Nanobody design against the Ribonuclease 3 DRBM domain

The target is the DRBM domain of Escherichia coli Ribonuclease 3: DPKTRLQEYLQGRHLPLPTYLVVQVRGEAHDQEFTIHCQVSGLSEPVVGTGSSRRKAEQAAAEQALKKLEL

The starting nanobody, numbered sequentially rather than by an antibody scheme, is: QLQLVETGGGLVKPGGSLRLSCVVSGFPLSLYFMAWVRQAPGKELEWVSSILANLGLTYYEDSVKGRFTISTDNAKNTLYLQMSSLKPEDTAVYYCARDLDGPSKDEDSYDHWGQGTQVTVSS

Folding the sequences together gives this model.
């Protein structure tokens, strides 16, 4: 949901979609922590999210991006 | 069009070796978790090994550690599974798959699969 909201916000302003990159994975198989950087037009530094899976970490990063954009 | 195509299966005696290949098209495989998953006759799918090549991360199911090696040739966009010291219990159809989340027991995390290649370990 946060990823979709961020995408819709950016598309509504004709801005590029966010870029998500896995920068770290800690832990063993089936018990991992992912760290994701989300780059968004209009923010000078990537936004960081973490989670127990890649997709959960991406959602966390998108939520932080929405907060920084005051949405 | 995303495609994953496995090759390299066959019949091998116990103790033997095989190398499986999975040629990937439509996306750069090094940016995603790629996995080998196998299914023995009458059994459920079993995760075997995963790799996230851009971070140099590899993971193995306990029963294959030390016998199997997962790797990639990123220039050829190809995933490999080097299997050594093969046992009759390794007999299965082996699939390569793209994993959206990382090493997981949950099949819902795999969004694309190859058609599989048969590995048979028998005297």
């Amino acid at each position: 949901d946060p990823k979709t909201r961020l995408q819709e916000y950016l598309q509504g302003r004709h801005l590029p979609l966010p870029t998500y990159l896995v920068v770290q994975v800690r832990g063993e198989a089936h018990d991992q922590e992912f760290t994701i950087h989300c780059q968004v037009s209009g923010l000078s530094e990537p936004v960081v999210g973490t989670g127990s899976s890649r997709r959960k970490a991406e959602q966390a990063a998108a939520e932080q991006a929405l907060k920084k954009l005051e949405l | 069009q995303l495609q994953l195509v496995e090759t390299g299966g066959g019949l091998v005696k116990p103790g033997g070796s095989l190398r499986l290949s999975c040629v990937v098209s439509g996306f750069p495989l090094s940016l995603y978790f790629m996995a080998w998953v196998r299914q023995a006759p009458g059994k459920e799918l079993e995760w075997v090994s995963s790799i996230l090549a851009n971070l140099g991360l590899t993971y193995y199911e306990d029963s294959v550690k030390g016998r199997f090696t997962i790797s990639t040739d990123n220039a050829k966009n190809t995933l490999y599974l080097q299997m050594s010291s093969l046992k009759p219990e390794d007999t299965a159809v082996y699939y390569c798959a793209r994993d959206l989340d990382g090493p997981s027991k949950d099949e819902d995390s795999y969004d694309h699969w190859g058609q599989g290649t048969q590995v048979t370990v028998s005297s």

All structures and changes in binding described here are computed predictions, not measurements.

Step 1 applies L31T+K105Y, in CDR1 and CDR3, and predicted affinity increases. The starting nanobody has no reliable placement on the target, but this one does. The backbone of its Thr31 hydrogen-bonds to Arg54 in a target helix, and its Tyr105 rests against His30 in a target loop. An aromatic ring plausibly suits that histidine better than a flexible, charged lysine, although either swap could be responsible for the gain. This design becomes the reference, the best so far and the base for further swaps.

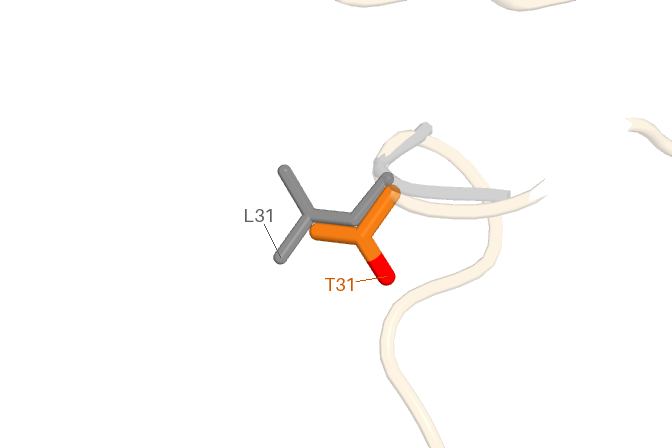
L31T is shown with no target residue near enough to draw; in the close-ups, old side chains are gray, new ones orange and target residues blue. Here and below, any dashes link polar atoms that lie close in one sampled model; some don't hold up in repeat predictions, and the text doesn't count them.

Step 2 adds N54H+P103A, and predicted affinity increases over the reference. In CDR2, Asn54 had no lasting contact, whereas His54 lies against the target's strand residues Leu21 and Val22 and hydrogen-bonds to the Val22 backbone. In CDR3, Pro103 touched the target's Ala29 and Gln32; Ala103 keeps the first contact and makes a backbone hydrogen bond to Gln32. The binder's Phe33 also gains contact with target Val25. Both histidine's broader surface and the backbone NH freed by removing proline may help. The pair is carried forward.

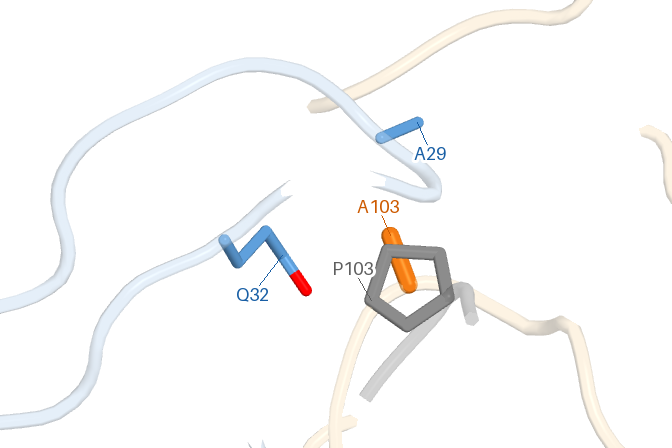
P103A is shown with target residues Ala29 and Gln32.

Step 3 tries L100K+A103S in CDR3, and predicted affinity decreases sharply. The model can no longer place the nanobody with confidence. Leu100 had rested against the target's Arg55, so a lysine there may bring two positive charges together. Ser103 also adds a hydroxyl where alanine met target Ala29. The two effects cannot be separated, and the reference stands.

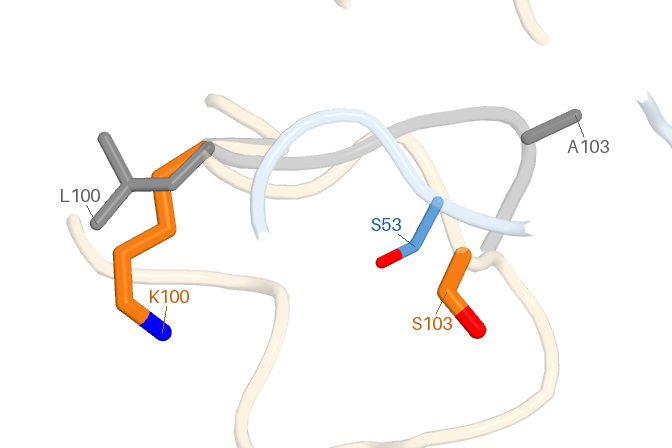
L100K+A103S is shown with target Ser53, the old binder laid onto the new pose.

With Y59F+S104G in step 4, predicted affinity increases. In CDR2, Tyr59 had contacted target Ala29 and hydrogen-bonded to Gln32, while Phe59 only grazes these two and Gly27. The new bonds appear in CDR3. Ser104 had no stable contact, but the Gly104 backbone hydrogen-bonds to target His30, and Tyr105 gains hydrogen bonds to the target backbone at Gln32 and Ser52. Glycine allows backbone angles that other residues disfavor, which may let the loop settle closer and outweigh the bond lost at position 59. Both swaps enter the reference.

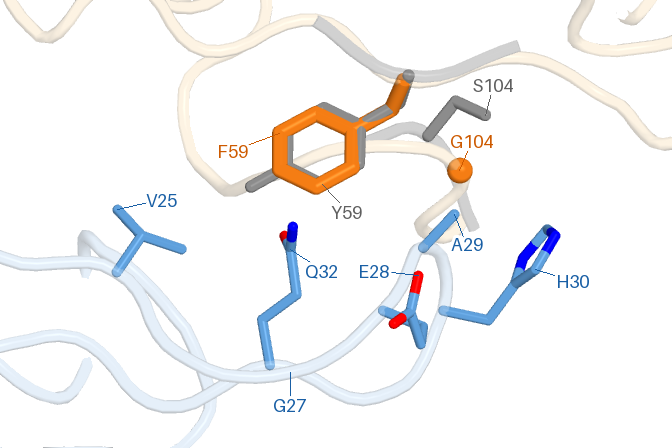
Y59F+S104G is shown with target residues Val25, Gly27, Glu28, Ala29, His30 and Gln32.

Step 5, F59Y+G102Q, brings a large decrease in predicted affinity. No dependable binding geometry remains. Tyr59 was compatible with earlier references, so suspicion falls mainly on Gln102. The binder's Gly102 only skims target Gln32 and Phe34, but it may occupy a spot with no room for a side chain, or supply a bend that CDR3 needs. Neither swap is kept.

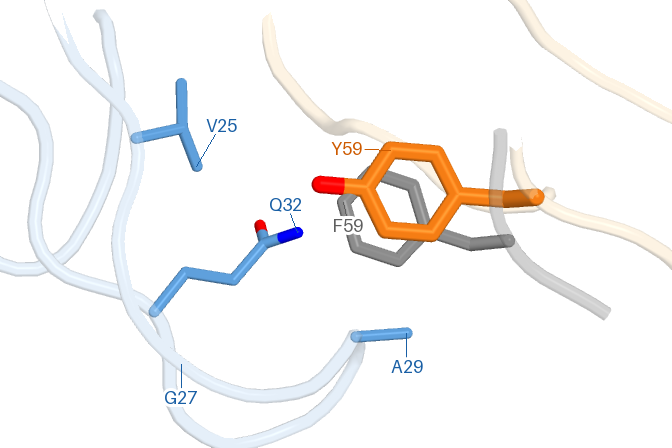
F59Y is shown with target residues Val25, Gly27, Ala29 and Gln32.

Step 6 makes F59S+A103W, and predicted affinity decreases steeply, with no clear placement for the binder. In the reference, Ala103 sits against target Ala29 while its backbone hydrogen-bonds to Gln32 and to the backbone of His30. So close an approach probably cannot accommodate tryptophan. Ser59 also removes a ring that lightly touched the same target loop and may share the blame. The reference is unchanged.

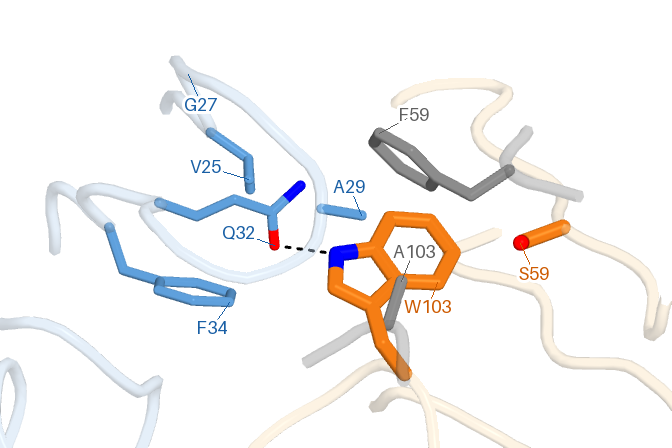
F59S+A103W is shown with target residues Val25, Gly27, Ala29, Gln32 and Phe34.

In step 7 the swaps are L100Q+G102M, and predicted affinity decreases greatly. The modelled complex becomes uncertain. Glutamine replaces the nonpolar leucine beside target Arg55, and methionine puts a long side chain where glycine approached target Gln32 and Phe34. A polar and a nonpolar replacement for Gly102 have now both accompanied large losses, suggesting a problem of size or backbone shape, though neither was tested alone. The pair is dropped.

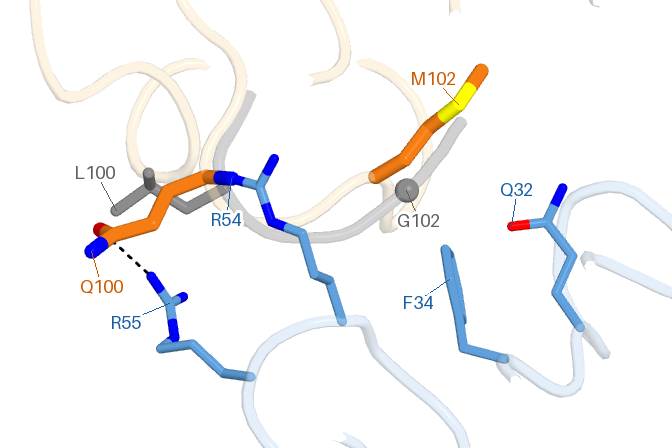
L100Q+G102M is shown with target residues Gln32, Phe34, Arg54 and Arg55.

Step 8 tests L52Y+Y105N, and predicted affinity stays about level. In CDR2, Tyr52 meets target Val22 as Leu52 did. Asn105 holds no steady contact, whereas Tyr105 lay against target His30, Gln32, Ser52 and Ser53 and bonded to the target backbone. Elsewhere, binder Trp47 loses target His30, binder His54 loses its contact and hydrogen bond with target Val22, and binder Phe59 picks up target Glu28. The contacts do not explain why these losses cost so little, but the result shows that Tyr105 is replaceable in at least this pairing. The reference is retained.

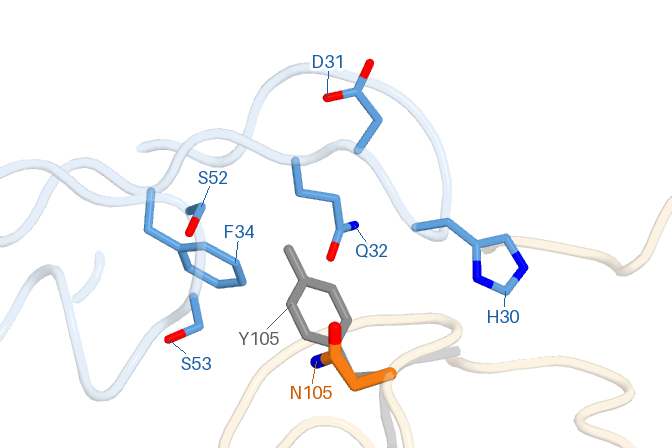
Y105N is shown with target residues His30, Asp31, Gln32, Phe34, Ser52 and Ser53.

Step 9 restores two starting residues with G104S+Y105K, and predicted affinity decreases sharply. The binder has no settled position once the residues that met target His30 and the Ser52 loop are changed. Ser104 was present in earlier references, and step 8 did without the tyrosine ring, so lysine itself may be the difficulty, perhaps through the cost of burying its charge. Both swaps are discarded.

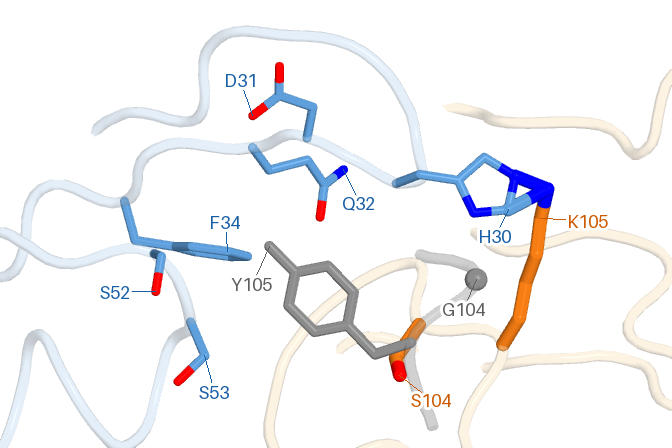
G104S+Y105K is shown with target residues His30, Asp31, Gln32, Phe34, Ser52 and Ser53.

Step 10 applies L100K+A103S to the current reference, and the decrease in predicted affinity is large. As in step 3, no trustworthy complex emerges. Leu100 had still been lying against target Arg55, and Ala103 against target Ala29. The hydrogen bonds gained since then apparently cannot offset the possible charge repulsion or the added hydroxyl. The reference stays.

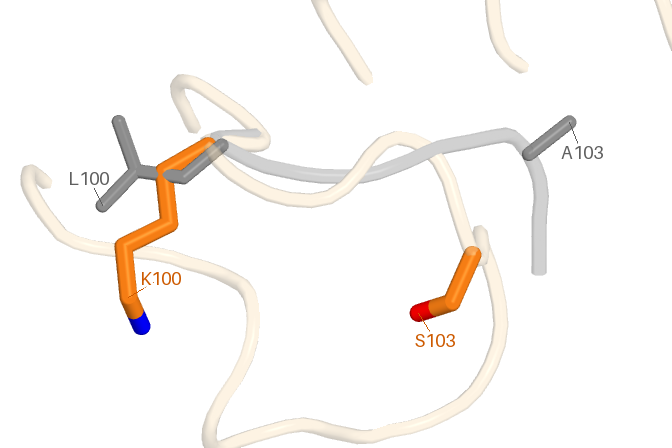
L100K+A103S is shown with the old binder laid onto the new pose and no target residue near enough to draw.

With H54Y+G104N in step 11, predicted affinity decreases strongly and the binding mode is unresolved. The swaps affect separate patches: His54 held the target strand at Leu21 and Val22, and Gly104 bonded to target His30. The longer tyrosine may be unable to reproduce histidine's hydrogen bond, while asparagine may crowd or restrict the CDR3 loop. Either could account for the loss, and neither is adopted.

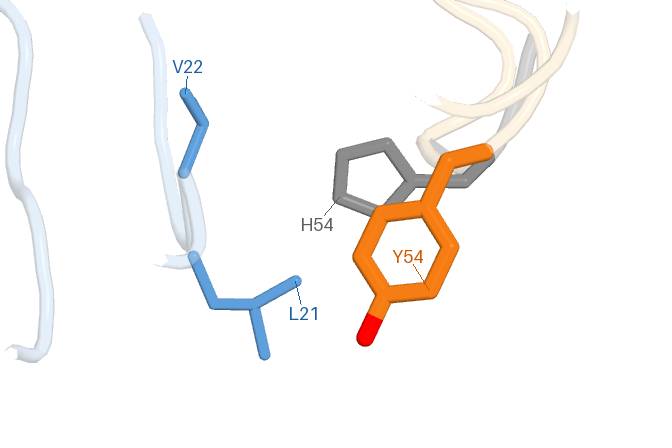
H54Y is shown with target residues Leu21 and Val22.

Step 12 combines A103P+Y105K, and predicted affinity decreases by a wide margin. The model finds no convincing arrangement. Proline removes the backbone NH from a residue that bonded to target His30 and Gln32, and lysine replaces the ring that lay across both target loops. Pro103 was tolerated in step 1, whereas every design with Lys105 lacks a reliable placement, making lysine the likelier cause. The reference holds.

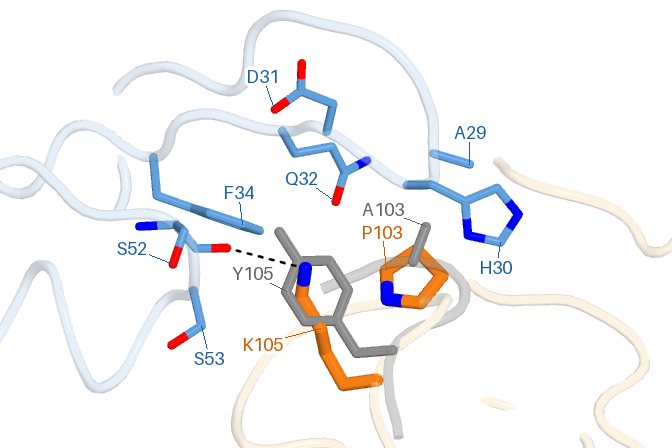
A103P+Y105K is shown with target residues Ala29, His30, Asp31, Gln32, Phe34, Ser52 and Ser53.

Step 13 introduces A103Y+G104S, and a steep decrease in predicted affinity follows. Both small residues that ran along the target's Ala29, His30 and Gln32 are enlarged, and the complex is no longer well defined. Together with step 6, this suggests that position 103 has no room for an aromatic ring, although serine may add to the loss. The swaps are set aside.

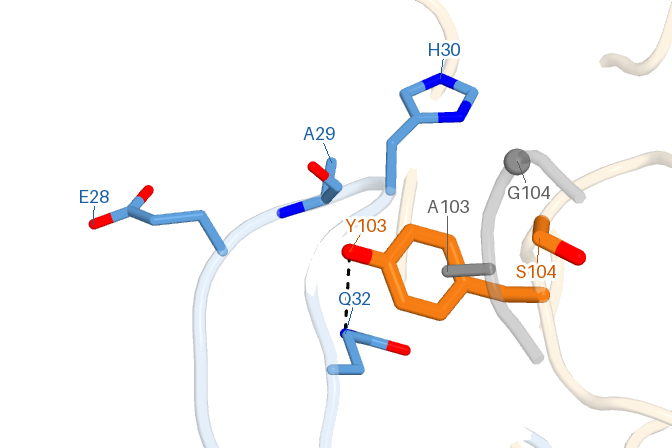
A103Y+G104S is shown with target residues Glu28, Ala29, His30 and Gln32.

For F33W+Y105Q in step 14, predicted affinity decreases greatly, leaving the binder's position in doubt. In CDR1, Phe33 had fitted against the target's strand residues Val25 and Phe34, a nonpolar patch where tryptophan may be too bulky. Gln105 gives up the tyrosine ring and hydroxyl. The similar asparagine was tolerated in step 8, which points tentatively toward Trp33, but the partner swaps differ. Neither change is carried forward.

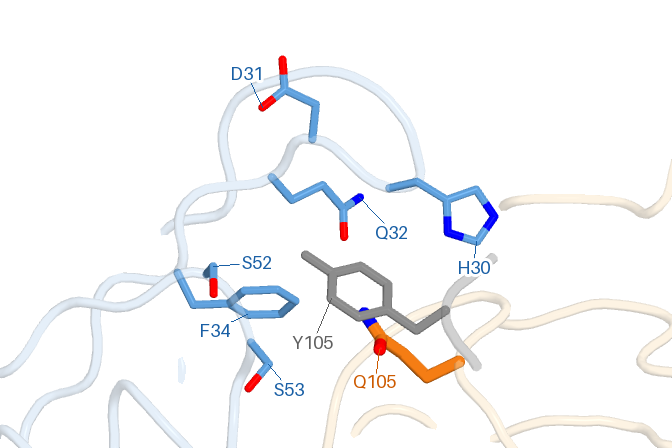
Y105Q is shown with target residues His30, Asp31, Gln32, Phe34, Ser52 and Ser53.

Step 15 makes L55I+G102V, and predicted affinity decreases sharply, with no credible docking. In CDR2, Leu55 had lain along target Val22, Val23 and Gln24, and isoleucine, which branches nearer the backbone, may fit that strand less well. Val102 adds bulk near target Gln32 and Phe34. Given steps 5 and 7, losing the glycine is the more probable cause. The reference remains as it was.

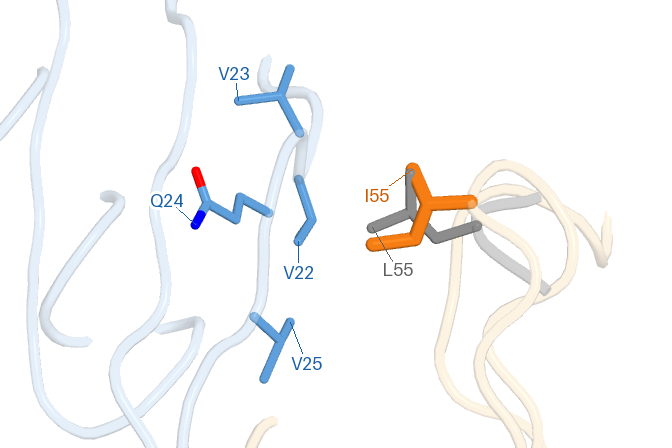
L55I is shown with target residues Val22, Val23, Gln24 and Val25.

The best design overall is the reference from step 4, carrying L31T+N54H+Y59F+P103A+S104G+K105Y. Its predicted affinity is far higher than that of the starting nanobody, and the model is moderately confident of its interface.

Its sequence is: QLQLVETGGGLVKPGGSLRLSCVVSGFPLSTYFMAWVRQAPGKELEWVSSILAHLGLTFYEDSVKGRFTISTDNAKNTLYLQMSSLKPEDTAVYYCARDLDGAGYDEDSYDHWGQGTQVTVSS

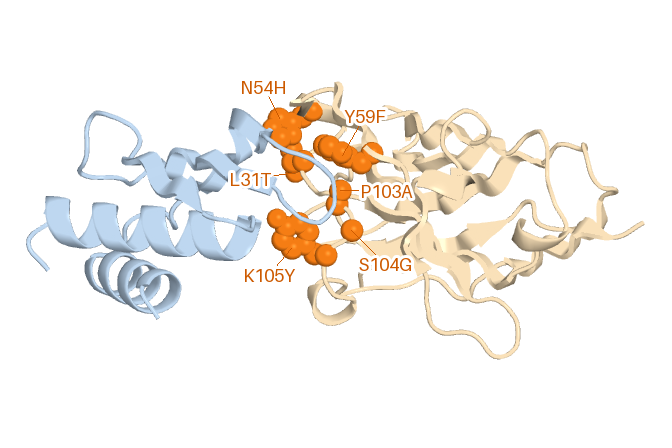
The whole final complex is shown with the target pale blue, the binder pale orange and the side chains that differ from the start as orange spheres.

The predictions favor a binder whose CDR3 runs close along the target loop around Ala29 and His30, with small residues that let its backbone make the hydrogen bonds: Gly102, Ala103 and Gly104 form this stretch. Beside them, Tyr105 bridges to target Ser52 and Ser53, although asparagine does about as well when paired with Tyr52. At the target helix, binder Leu100 gives Arg55 a nonpolar neighbor, binder Asp101 forms a salt bridge with Arg55 and a hydrogen bond to Ser53, and the backbone of binder Thr31 bonds to Arg54.

The target's strands favor mostly nonpolar partners in these models. Binder Phe33 covers target Val25 and Phe34, while binder Leu52, Leu55 and Leu57 line the stretch from Val22 to Val25 and His54 adds a hydrogen bond to its backbone. The framework's Trp47 meets target Ala29 and His30, though it, Leu57 and Asp101 were never varied. The predictions argue against any side chain at binder position 102, aromatic rings at 103, enlarging 104 and lysine at 100 or 105, and more weakly against bigger rings at 33 and 54. Because every swap came in a pair, each of these preferences remains an inference.